The target is a VOC family protein from Alphaproteobacteria.

Target sequence: METAPMSRQLPKGVIRPAKLAHFAATVRNFDSAVDWYQKVLGADIGFRNDALCFLSFDEEHHRVALLNVDQKDYPLPVKLEPGINHIAFTYHDLGELLATYVRLKKEGILPAWTTNHGPTTSFYYDGPGTRIELQVDNFATLEELAEWFASGAFAQNPIGVDFDADELVRLYEAGVPEAELKRQGSAARKAAA

Starting minibinder: MKELVEFFRKILREMLRRQGFSEEYVKTGDKNLDGIEKKAEERNLSSEEVVDLILNLFFHMMR

Every structure and every effect on binding described here comes from computational prediction rather than measurement.

Problem: Does the binder hold the target more tightly with Phe8Tyr and Met62Ala?

Solution: Seemingly not; its predicted grip stays similar. In the binder's first helix, residue 8 trades the target's Leu67 for Leu52. In its tail, Met62 lies against the target's His62 and hydrogen-bonds to it through the backbone, whereas alanine finds no lasting partner. The mutations may each be harmless or may offset one another. The starting design remains the template.

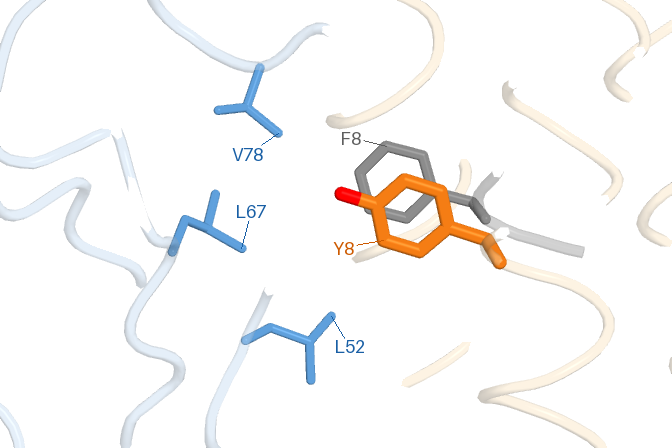
Phe8Tyr near the target's Leu52, Leu67 and Val78, with the old side chain gray, the new one orange and target residues blue. Only one of the repeated predictions is pictured each time, with dashes for its possible hydrogen bonds; the text goes by what most predictions agree on, which may be fewer bonds.

Problem: Is His60Asn a gain or a loss for binding?

Solution: A large predicted loss. The binder's His60, in the third helix, rests against the target's Pro119 and Phe149. The asparagine variant cannot be placed reliably, so its contacts are unknown. Perhaps a small amide cannot replace the histidine ring between these nonpolar neighbors.

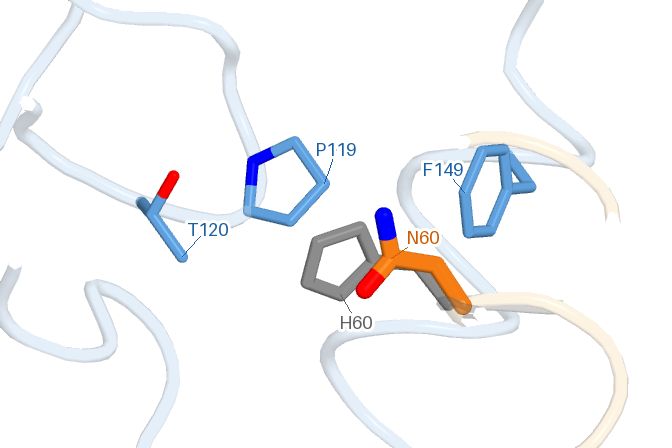
His60Asn, overlaid on the template's pose, with the target's Pro119, Thr120 and Phe149.

Problem: Any binding penalty from Met15His with Asp52Asn?

Solution: Yes, a penalty is predicted. In the first helix, His15 keeps methionine's contacts with the target's Phe47 and Phe54 and adds a hydrogen bond to its His62, while the binder's Gln19 loses its own bond to that histidine. In the third helix, Asp52 only grazes the target's Asn85, but Asn52 hydrogen-bonds to Asn85 and His86. The new bonds may not repay the cost of burying polar groups, though neither mutation can be blamed individually.

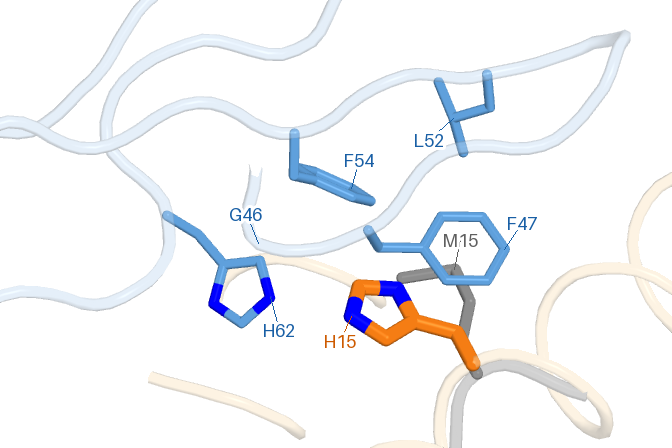
Met15His among the target's Phe47, Leu52, Phe54 and His62.

Problem: Does the Glu3Leu variant grip the target more tightly?

Solution: Seemingly not; its predicted grip loosens sharply, and no dependable pose emerges. Glu3, near the start of the first helix, only brushes the target's Pro75. So faint a contact does not explain so large an effect.

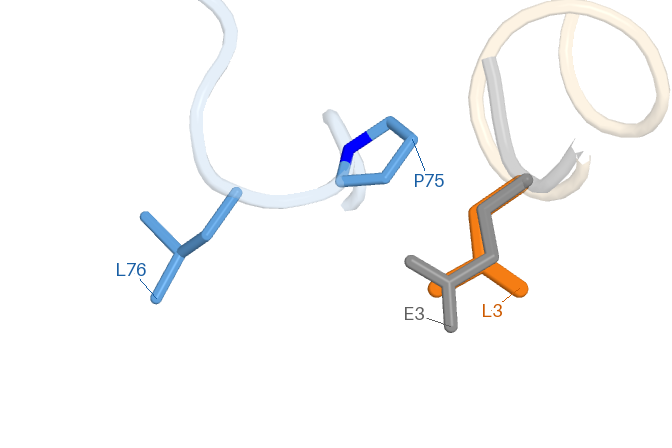
Glu3Leu, overlaid on the template's pose, beside the target's Pro75 and Leu76.

Problem: Do Phe58Ser and Met62Pro add up to a gain or a loss?

Solution: A predicted gain, and this variant becomes the template. In the third helix, Phe58 touches the target's Leu52 and Phe54, while serine keeps only Phe54. Pro62 still leans on the target's His62, without methionine's backbone hydrogen bond. Elsewhere, the binder's Phe59 reaches the target's Ala24, and its Asn32 bonds to the backbone of Ala155. Proline may steady the tail, or the smaller serine may let the helix settle; this round cannot separate the two.

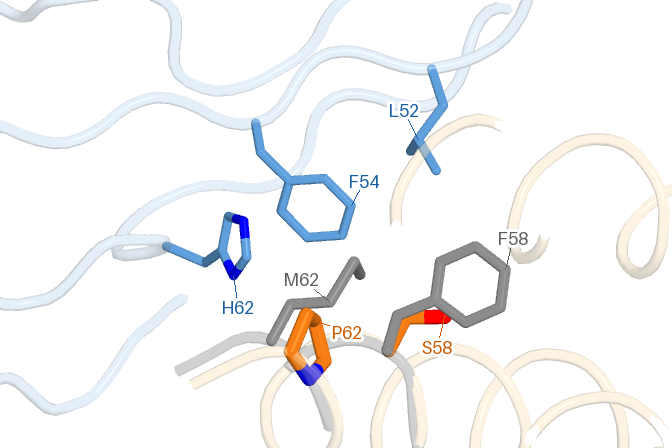
Phe58Ser and Met62Pro with the target's Leu52, Phe54 and His62.

Problem: Is there a binding penalty for Ser58Met?

Solution: None; the prediction is a bonus, and Met58 joins the template. Both residues touch the target's Phe54, and the binder actually loses contacts from Thr28 to the target's Phe149 and from Phe59 to Val64. The contacts alone therefore do not account for the improvement. Plausibly, a flexible nonpolar chain suits the aromatic surface better than a short hydroxyl does.

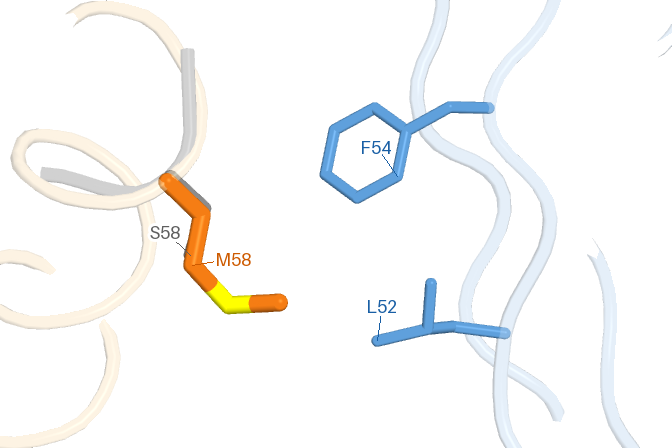
Ser58Met beside the target's Leu52 and Phe54.

Problem: Does Arg18Phe tighten the binder's hold?

Solution: Seemingly not; the computed hold is much the same, and the template keeps Arg18. From the first helix, both arginine and phenylalanine lie against the target's Phe47. A long side chain and a ring apparently cover it about equally well, so a positive charge does not seem essential here.

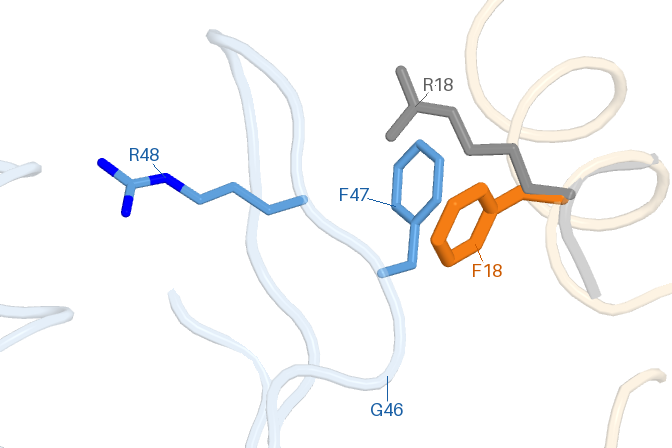
Arg18Phe with the target's Gly46, Phe47 and Arg48.

Problem: Would you call Thr28Val a gain or a loss?

Solution: A predicted gain, so Val28 enters the template. In the second helix, Thr28 touches the target's Ala150, while valine touches both Ala150 and Phe149. The two side chains are nearly the same shape, but valine has a methyl in place of the hydroxyl, which probably suits this nonpolar patch better. Farther away, the binder's Glu3 and Leu4 gain contact with the target's Pro75, and its Glu48 with Val78.

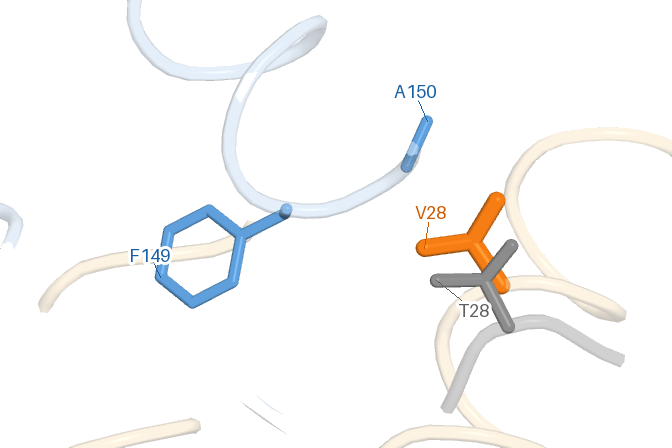
Thr28Val against the target's Phe149 and Ala150.

Problem: Does Asn32Glu carry a binding penalty?

Solution: Yes, a heavy predicted one, leaving the binder without a trustworthy pose. Asn32, a turn along from Val28, rests on the target's Phe154 and hydrogen-bonds to the backbone of Phe149 and Ala155. Its amide can donate hydrogen bonds to backbone carbonyls. Glutamate is longer, charged and normally only an acceptor, which likely makes it a poor substitute.

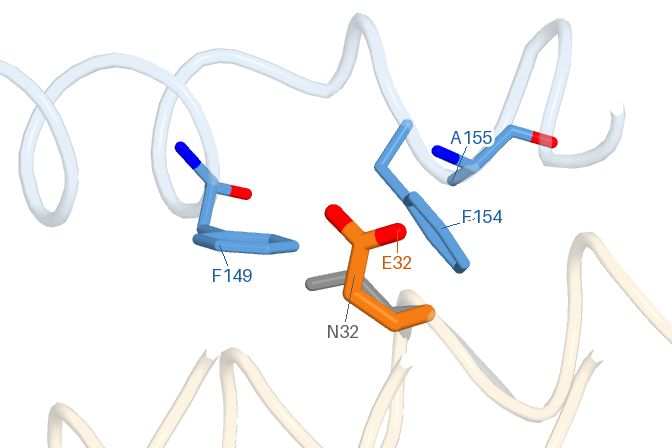
Asn32Glu, overlaid on the template's pose, with the target's Phe149, Phe154 and Ala155.

Problem: Does the binder cling more tightly with Glu48Asp and Leu55Asp?

Solution: Seemingly not; predicted binding falls steeply, and the variant's position is uncertain. Both sites lie in the third helix. Glu48 lies along the target's Val78 and Lys79 and bonds to the Lys79 backbone, while Leu55 meets the target's Leu67. Aspartate may be too short at the first site and too polar at the second, and it is a poor helix former. Either mutation could be responsible.

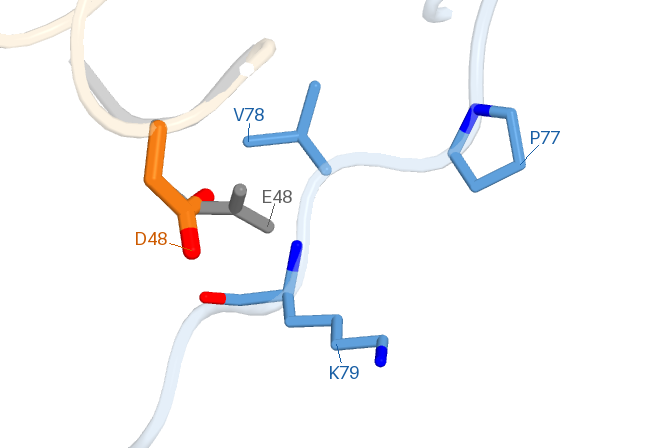
Glu48Asp, overlaid on the template's pose, near the target's Pro77, Val78 and Lys79.

Problem: Gain or loss for Gly35Phe?

Solution: A large loss, by prediction. Gly35, in the second helix, just skims the target's Ala155 and Pro158. Phenylalanine makes fuller contact, with Asn157 and Pro158, but the binder's Glu3, Leu4 and Phe7 all leave the target's Pro75, with Phe7 moving to Leu76 and Pro77. The bulky ring may wedge the binder out of its preferred seat.

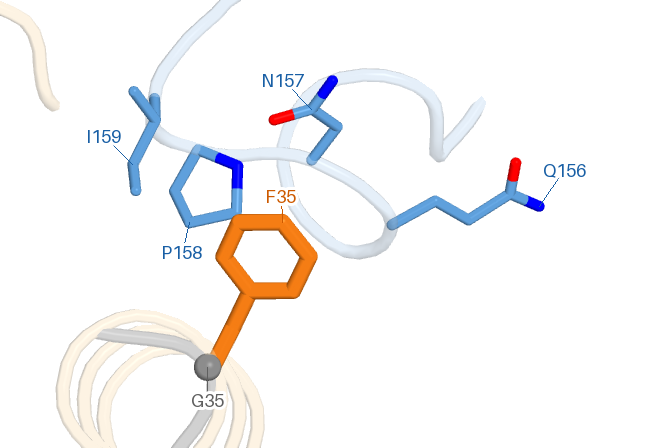
Gly35Phe by the target's Gln156, Asn157, Pro158 and Ile159, with the template overlaid on the variant's pose.

Problem: Any penalty from Leu57Ala?

Solution: Yes, a severe one is predicted. From the third helix, Leu57 spans the target's Phe149 and Phe154, whereas alanine reaches only Phe154. The binder's Glu3 and Leu4 also slip off the target's Pro75. Trimming the leucine probably leaves a gap in a central hydrophobic cluster.

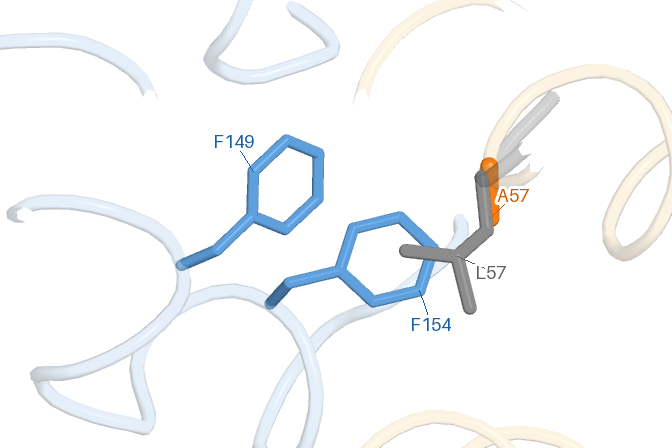
Leu57Ala with the target's Phe149 and Phe154.

Problem: Do Lys39Asn and Leu57Arg give a firmer hold?

Solution: Seemingly not; the modelled hold is far weaker, and the binder shifts position. In the second helix, Lys39 lies across the target's Pro158 and Ile159; asparagine gives up Ile159 and bonds to the Gln156 backbone. Arg57 keeps the target's Phe154, hydrogen-bonds to His117 and Tyr124, and forms a salt bridge with Glu133. Like alanine, however, it loses Phe149. That shared loss suggests polar bonds cannot replace leucine's fit, although Asn39 may contribute too.

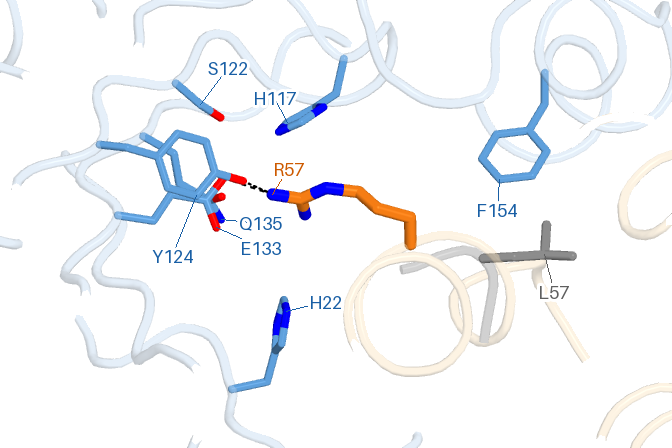
Leu57Arg among the target's His117, Tyr124, Glu133 and Phe154.

Problem: Is Pro62Gly a gain or a loss for the complex?

Solution: A predicted loss. The binder's Pro62 rests on the target's His62 and makes a backbone hydrogen bond to His61, while glycine hardly meets His62. Next door, the binder's Arg63 loses its salt bridges to the target's Glu60 and Asp137. A rigid proline may hold the tail in place where glycine lets it wander.

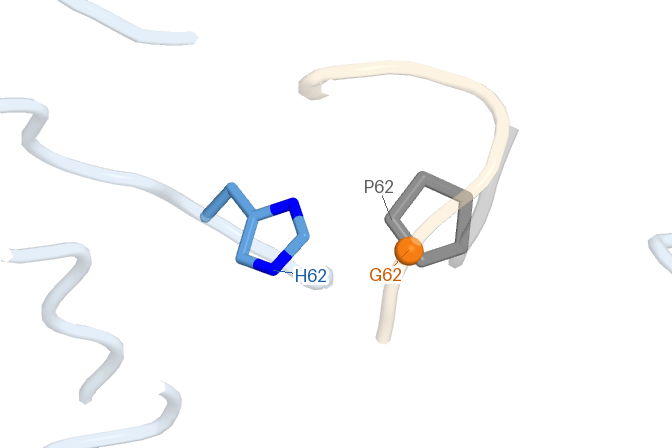
Pro62Gly beside the target's His62.

Problem: Is there a price in binding for Leu4Phe with Phe8Tyr?

Solution: Yes, a steep predicted price. In the first helix, Leu4 nestles against the target's Pro75 and Val78, and Phe8 against Leu52. Both replacements make only glancing contact, and the binder's Glu48 lets go of the target's Val78 and Lys79. Tyr8 appears in the first round without a net cost, which casts suspicion on the bulkier Phe4, but neither mutation is tested alone.

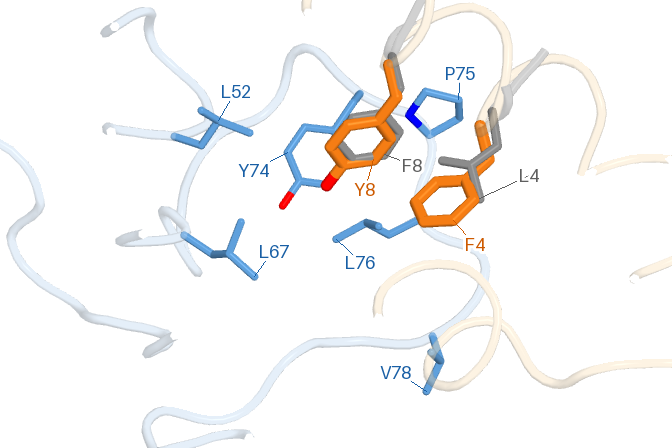
Leu4Phe and Phe8Tyr near the target's Leu52, Tyr74, Pro75 and Val78.

Problem: Does the Phe59Leu variant hold on more tightly?

Solution: Seemingly not; its computed grip loosens. Phe59 projects from the third helix into a pocket lined by the target's His22, Ala24, Phe54, His62 and Ala65. Leucine retains only His22 and Phe54. The binder's Pro62 turns toward the target's Leu145, Ala146 and Phe149, and its Gln19 loses His61 and the bond to His62. The pocket seems to need the reach of an aromatic ring.

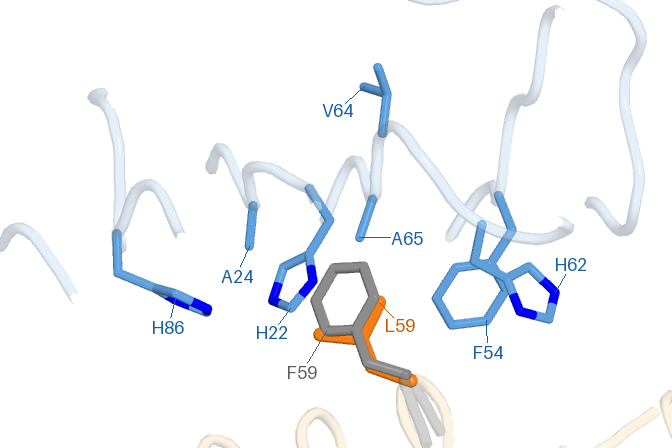
Phe59Leu among the target's His22, Ala24, Phe54, His62 and Ala65.

Problem: Do Arg18Glu and Ile36Met amount to a gain or a loss?

Solution: A predicted loss, so the template stands. Glu18 still touches the target's Phe47 but lacks the hydrogen bond that Arg18 makes to the Arg48 backbone in this template. In the second helix, Met36 keeps isoleucine's partners, the target's Phe154 and Pro158. Since phenylalanine is tolerated at 18 without such a bond, the negative charge or a subtly poorer fit at 36 seems the likelier cause.

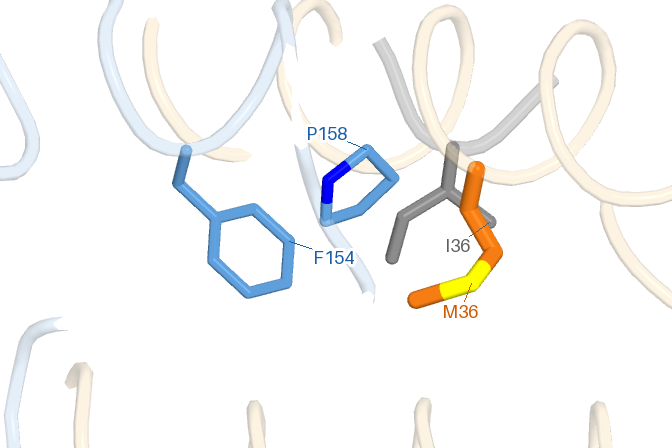
Ile36Met against the target's Phe154 and Pro158.

The best design overall carries Thr28Val, Phe58Met and Met62Pro. It is predicted to bind far better than the starting design, and its interface is modelled with confidence.

Final sequence: MKELVEFFRKILREMLRRQGFSEEYVKVGDKNLDGIEKKAEERNLSSEEVVDLILNLMFHMPR

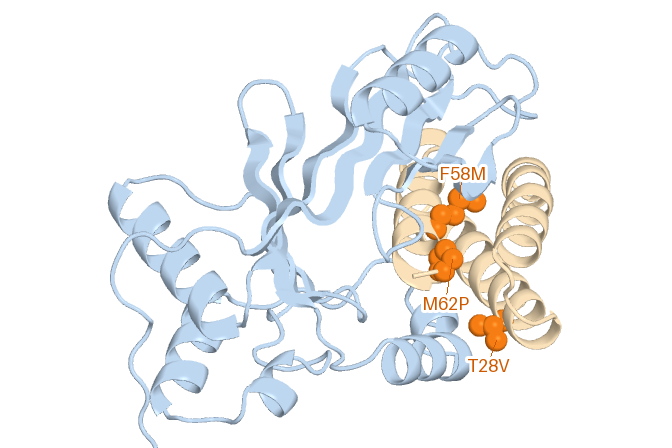
The final complex, with the target pale blue, the binder pale orange and the side chains that differ from the start as orange spheres.

The predictions favor a binder with well-fitted nonpolar side chains at its center. Against the target's Phe149, Ala150 and Phe154, they favor valine at binder position 28 and leucine at 57, with His60 between the target's Pro119 and Phe149. They favor an aromatic ring at 59 for the pocket by the target's His22 and Phe54, and methionine over serine at 58. The target's Phe47 accepts either arginine or phenylalanine from position 18.

Around that center, they favor a neutral amide at 32 to bond with the target's backbone, glycine at 35, and proline at 62 beside the target's His62, where it may position the binder's Arg63 for its salt bridges. Glu3 is best kept, for reasons the contacts leave unclear. So are the binder's Leu4, Met15, Glu48 and Leu55, although the evidence there comes only from paired mutations.

The changes to avoid, on these predictions, are shrinking the side chains at 57, 59 or 60, adding bulk at 35, placing a negative charge at 32, loosening the tail with glycine, and trading hydrophobic fit for extra polar bonds.